Q: The target is an SH3b domain-containing protein from Alphaproteobacteria.

Target sequence: MRRLFATLLAVITLAPQTGHATADGPDAWRVTGVASDDVLNVRVGPGTAYFVIDALPHDARGVQMDICVPTVTRDQYFALGPADQAALNAYTPWCLVEWQGVQRGWVNRRFLTEDMD

Starting minibinder: DLEELFKLAQEIARELQEEMKLEIVNAGFKKIGEGEYEIDIFYRKSPNTVVAVALRFDEKDEKESILEKLKEKIKKVESSSDFPKAFFEFFQ

A: All structures and changes in binding here are computed predictions, with nothing measured.

Q: What happens when the binder takes the mutations F6R, I32V and F91Y?

A: The design is predicted to bind more tightly and becomes the baseline. The binder repositions, and its Arg6, in the first helix, lies against target Ile53, whereas Phe6 met target Val44. Near the binder's end, Tyr91 keeps the phenylalanine's contacts with target Val69, Pro70 and Tyr91, including a backbone hydrogen bond to that tyrosine. Binder position 32 stays off the interface. No single mutation can be credited.

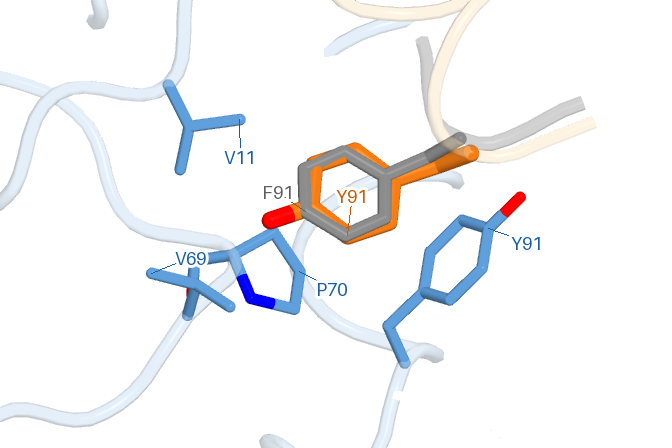
F91Y near target Val69, Pro70 and Tyr91, with the old side chain gray, the new one orange and target residues blue. Throughout, dashed lines are the polar contacts of just the one model drawn; the text goes by what most predictions agree on, which may be fewer bonds.

Q: What about G28A, in the binder's first strand?

A: It is predicted to be advantageous and is carried forward. Gly28 only grazed target Val44, while alanine rests against target Tyr50. The added methyl group probably fills a little space beside the ring, and alanine may also steady the strand.

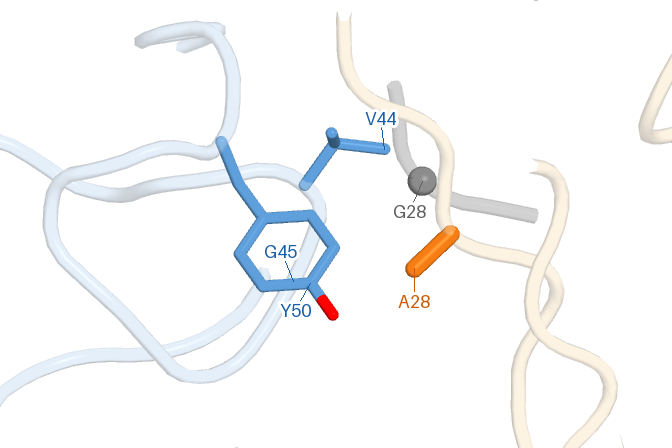
G28A with target Val44, Gly45 and Tyr50.

Q: How do K30Y, Y37V and F83Y fare together?

A: This design is predicted to bind far more weakly. Binder Tyr30 keeps the lysine's contacts with target Ala49 and Tyr50, and position 37 remains uninvolved. In the binder's third helix, however, Phe83 lay against target Val72, Gln76 and Leu80, and tyrosine finds no lasting partner. The binder moves, its Pro84 leaves target Leu80, and its Tyr91 loses the backbone hydrogen bond. A hydroxyl may suit that largely nonpolar patch poorly, though its effect is not isolated.

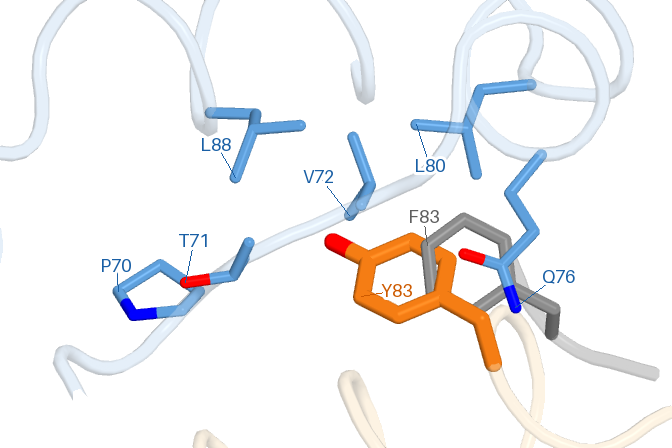
F83Y near target Val72, Gln76 and Leu80, with the old binder laid onto the new pose.

Q: And P84L, in that same helix?

A: The mutation is predicted to be damaging. Leucine touches target Leu80 just as proline did. Binder Phe88 gains target Leu88, but binder Phe87 loses target Val72. Proline's compact ring may position the neighboring aromatic side chains better.

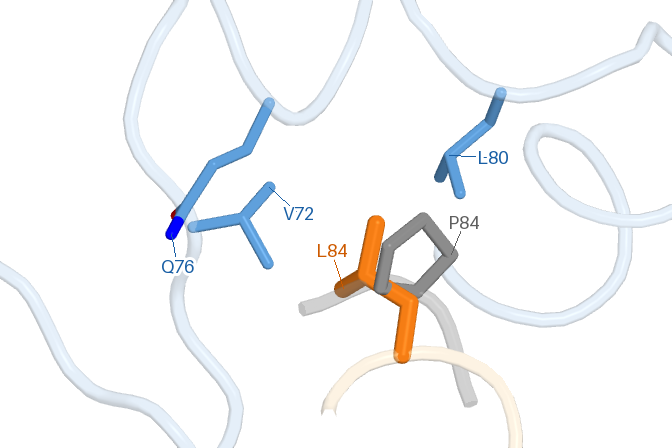
P84L with target Val72, Gln76 and Leu80.

Q: What does F29L do in the first strand?

A: It is predicted to be severely damaging. Binder Phe29 sat against target Val44 and Phe51, whereas leucine only skims those and target Tyr50. The binder settles differently, picking up target Leu8, Ala10 and Ile12 while its Phe87 loses target Val72. Leucine is hydrophobic too, so the size and flat face of the ring probably matter.

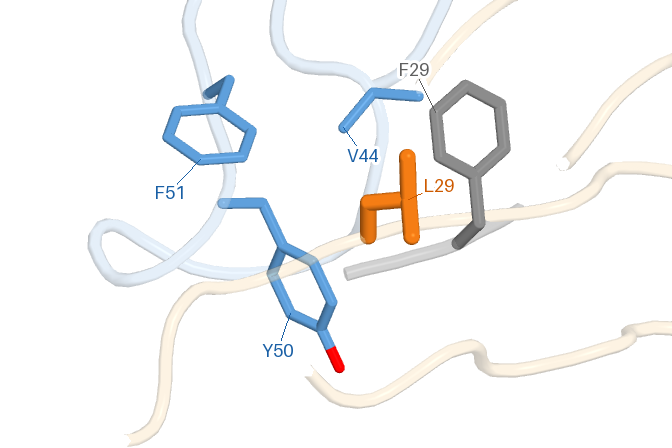
F29L with target Val44, Tyr50 and Phe51.

Q: Suppose F29L comes with D40A and F87V?

A: Binding is predicted to be much weaker than the baseline's. Binder Leu29 keeps only target Phe51. In the second strand, Asp40 hydrogen-bonded to target Tyr50, which alanine's side chain cannot do. Binder Phe87 covered target Pro70, Val72 and Leu88, while valine hardly reaches the first two, and binder Phe83 also loses Val72. F29L alone carries a large predicted penalty, so the other mutations' share is unclear.

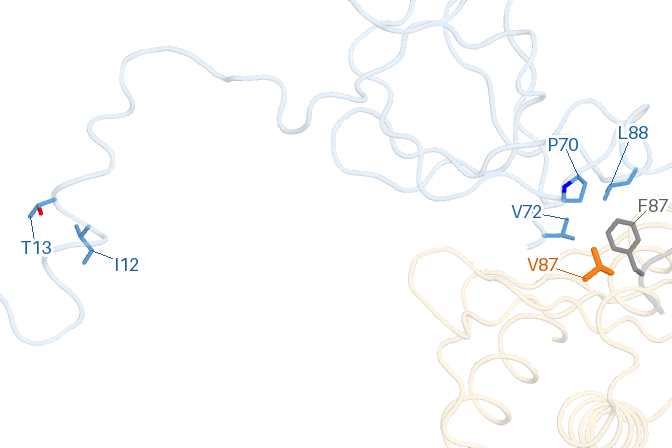
F87V near target Pro70, Val72 and Leu88.

Q: How about R6A with K31M?

A: The pair is predicted to be damaging. Binder Ala6 gives up arginine's contact with target Ile53, while position 31, in the first strand, just brushes target Phe51 either way. The binder shifts, and its Phe87 leaves target Val72. Arginine's long hydrocarbon stem may supply packing that alanine cannot.

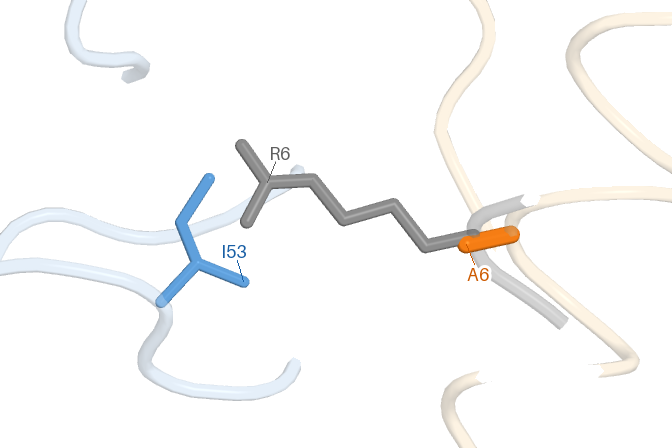
R6A with target Ile53.

Q: What comes of A28V with D40A?

A: This design is predicted to bind far more weakly, and its placement is too uncertain to read new contacts. In the baseline, binder Ala28 and Asp40 both meet target Tyr50. Branched valine might crowd that ring while alanine removes a hydrogen bond, but either explanation is conjecture.

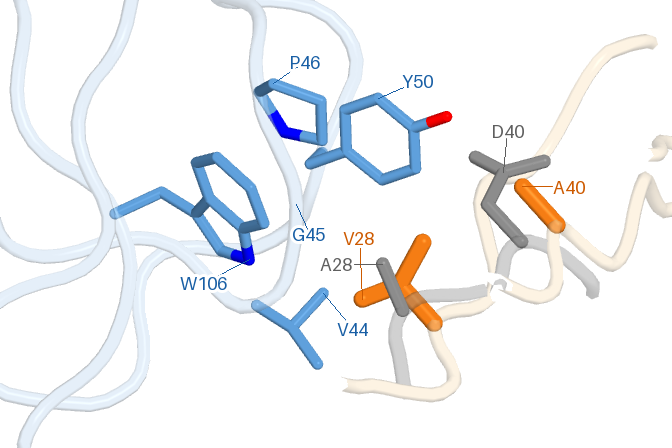
A28V and D40A near target Val44, Pro46 and Tyr50.

Q: And D40M, with V53F and L55F in the third strand?

A: Together they are predicted to be strongly damaging. Binder Met40 has only a glancing contact with target Tyr50, without aspartate's hydrogen bond. Binder positions 53 and 55, previously unengaged, now reach target Leu8 and Ala6, respectively. Binder Asn26 gains a hydrogen bond to target Gln103, while binder Tyr91 loses its backbone bond. The added contacts apparently cannot offset what is lost.

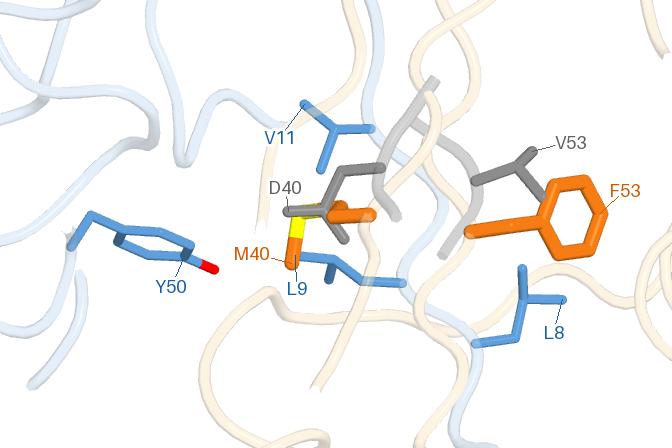
D40M and V53F near target Leu8 and Tyr50.

Q: What is the outcome for N26L and N48Q?

A: Much weaker binding is predicted, with no reliable arrangement of the complex. Binder Asn26, in the first strand, lay against target Trp106 and hydrogen-bonded to it, which a leucine side chain cannot do. Binder Asn48, in a loop, only grazed target Ala15, Pro16 and Gln17. That makes N26L the likelier cause, though this remains an inference.

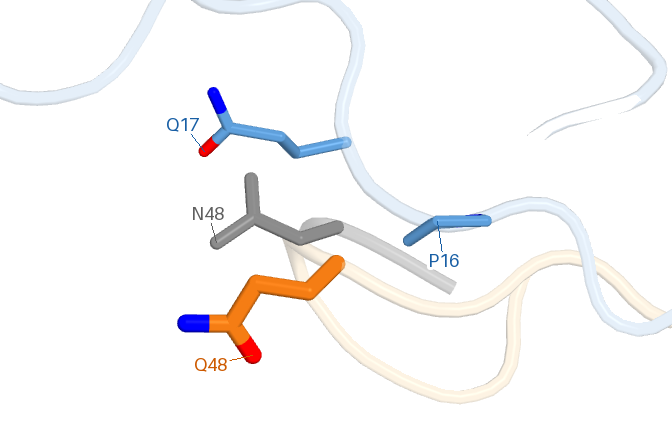
N48Q near target Pro16 and Gln17, with the variant laid onto the earlier design's pose.

Q: What about Y91N alone?

A: It is predicted to be damaging. The binder's tyrosine rested on target Val69, Pro70 and Tyr91, but asparagine only skims target Thr73. The backbone hydrogen bond disappears, the binder moves, and its Phe87 loses target Val72. A large ring probably holds this end of the chain in place as a small amide cannot.

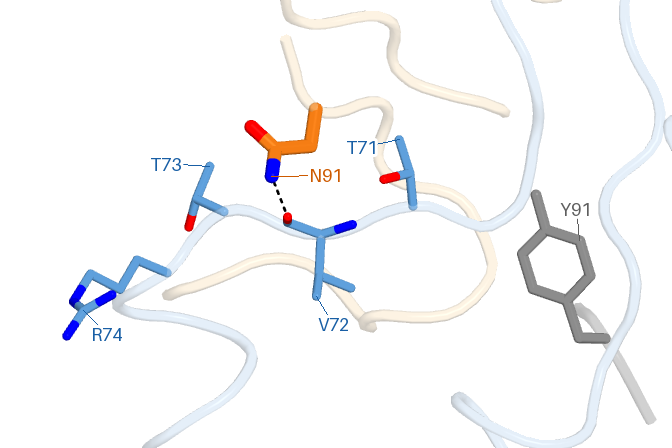
Y91N near target Val72 and Thr73, with the old binder laid onto the new pose.

Q: How does the combination L2H, F83M and Y91Q do?

A: It is predicted to bind more weakly. In the first helix, binder His2 keeps leucine's contact with target Phe51. In a shifted complex, binder Met83 trades target Val72, Gln76 and Leu80 for Val11, and binder Pro84 loses Leu80 too. Binder Gln91 makes only faint contact with target Tyr91. Removing two rings plausibly loosens this side of the interface.

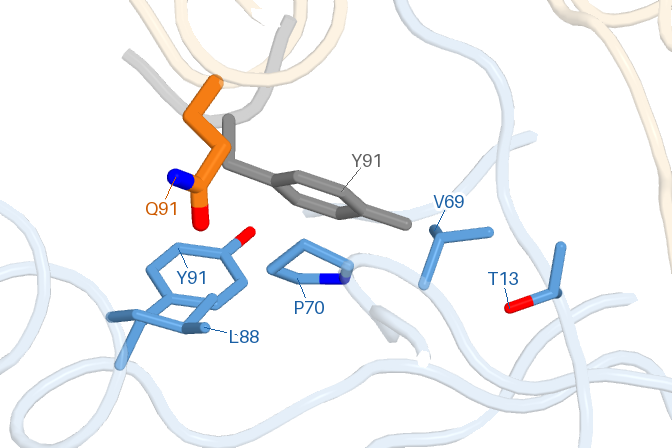
Y91Q near target Val69, Pro70 and Tyr91.

Q: And L2V, F87Y and Y91I?

A: These are predicted to be damaging as a set. Binder Val2 still meets target Phe51. Binder Tyr87 keeps target Pro70 but exchanges Val72 and Leu88 for Val11, and binder Ile91 makes no persistent contact. New contacts with target Phe5 and Ala10 evidently do not compensate. Hydrophobicity alone seems insufficient at binder position 91, though the mutations are not separated.

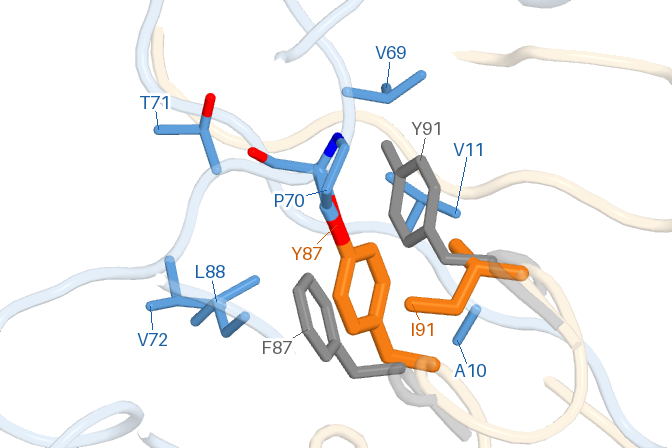
F87Y and Y91I near target Val11, Val69, Pro70, Val72 and Leu88.

Q: What follows from L2Q, L5I and F42M?

A: The design is predicted to bind far more weakly. Binder Gln2 retains target Phe51, but nearby Ile5 loses leucine's contact with that ring. In the second strand, Met42 touches target Pro46 and Trp106, as phenylalanine did. The binder shifts, and its Tyr91 loses target Pro70 and the backbone hydrogen bond. The local contacts do not readily explain so large a drop.

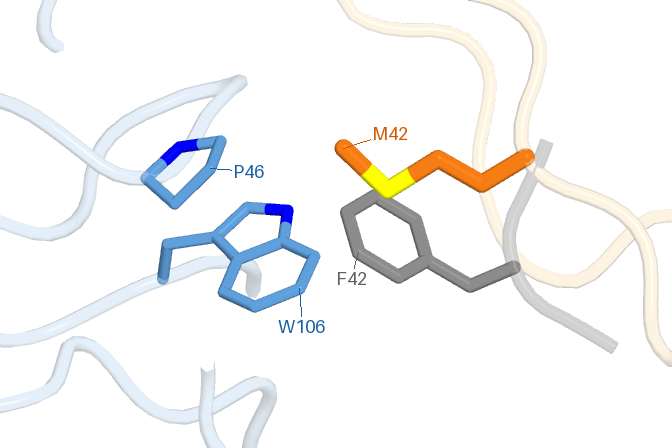
F42M with target Pro46 and Trp106.

Q: What about L2V with T49E?

A: This pair is predicted to be advantageous and becomes the baseline. Binder Val2 preserves the contact with target Phe51. In the third strand, Thr49 only brushed target Leu14, whereas glutamate lies against target Thr73 and hydrogen-bonds to target Gln76. As the binder adjusts, its Gln92 gains a backbone hydrogen bond to target Tyr91, and its Val25 loses one to target Gln103. Glutamate's reach toward polar partners is a plausible reason, but neither mutation appears alone.

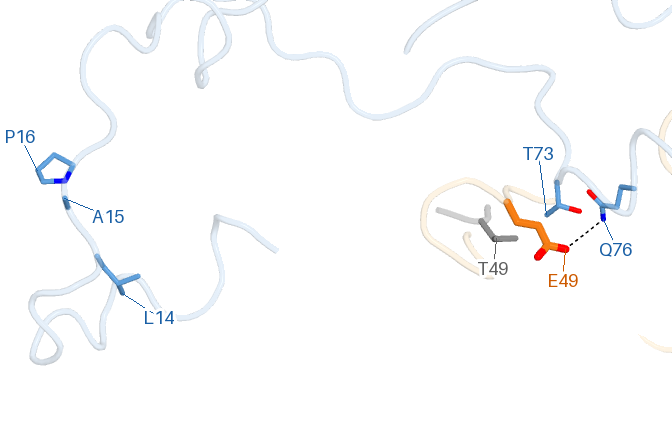
T49E near target Leu14, Thr73 and Gln76.

Q: How do A27G and F88I fare?

A: They are predicted to be heavily damaging. Binder position 27 grazes target Val44 either way, although glycine could loosen the first strand. In the third helix, Phe88 lay against target Asp84 and Ala87, while isoleucine meets Leu80 and Asp84. The binder moves, its Phe87 loses target Leu88, and its Tyr91 and Gln92 lose their backbone hydrogen bonds. The ring may brace this region, but glycine could share the blame.

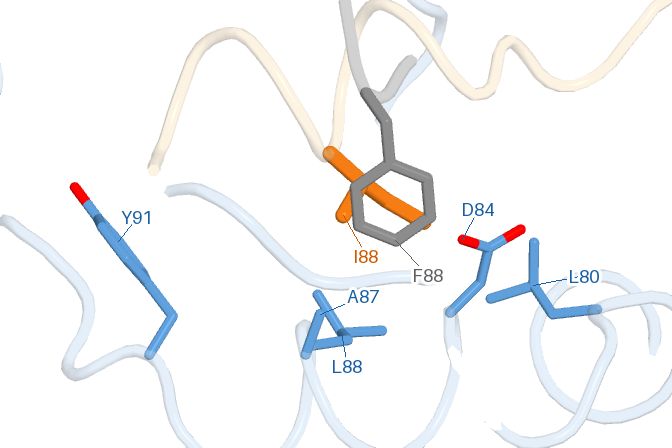
F88I near target Leu80, Asp84 and Ala87.

Q: Which design is best overall?

A: The one carrying L2V, F6R, G28A, I32V, T49E and F91Y. It is predicted to bind far more tightly than the starting binder, with a confidently modelled interface.

Final sequence: DVEELRKLAQEIARELQEEMKLEIVNAAFKKVGEGEYEIDIFYRKSPNEVVAVALRFDEKDEKESILEKLKEKIKKVESSSDFPKAFFEFYQ

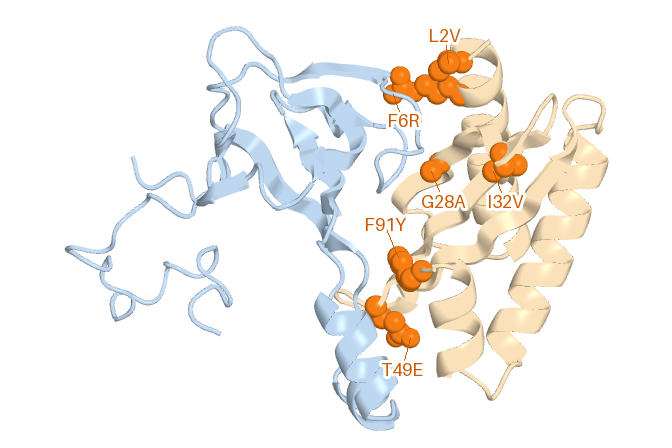
The final complex, with the target pale blue, the binder pale orange and side chains that differ from the start as orange spheres.

Q: What does this target want from a binder?

A: The predictions favor covering two largely hydrophobic regions. Around target Val44, Tyr50 and Phe51, they favor an aromatic ring at binder position 29 and a small alanine at 28, both supported by single mutations. Along target Val69 to Tyr91, they favor an aromatic residue at binder position 91 and proline at 84. Phenylalanines at binder positions 83, 87 and 88, and at 42 against target Pro46 and Trp106, also look worth keeping, though their evidence comes from combined mutations.

With the same caution, the predictions favor a long side chain at binder position 6 and polar groups that reach a partner: binder Asn26 to target Trp106, Asp40 to target Tyr50, and Glu49 to target Gln76. Binder Arg44 also forms a salt bridge with target Asp66, though it is never varied.

The predictions argue against shrinking the interface rings, adding hydroxyls at binder positions 83 or 87, or replacing those hydrogen-bonding side chains with nonpolar ones. Extra contacts with the target's first dozen residues do not make up for such changes.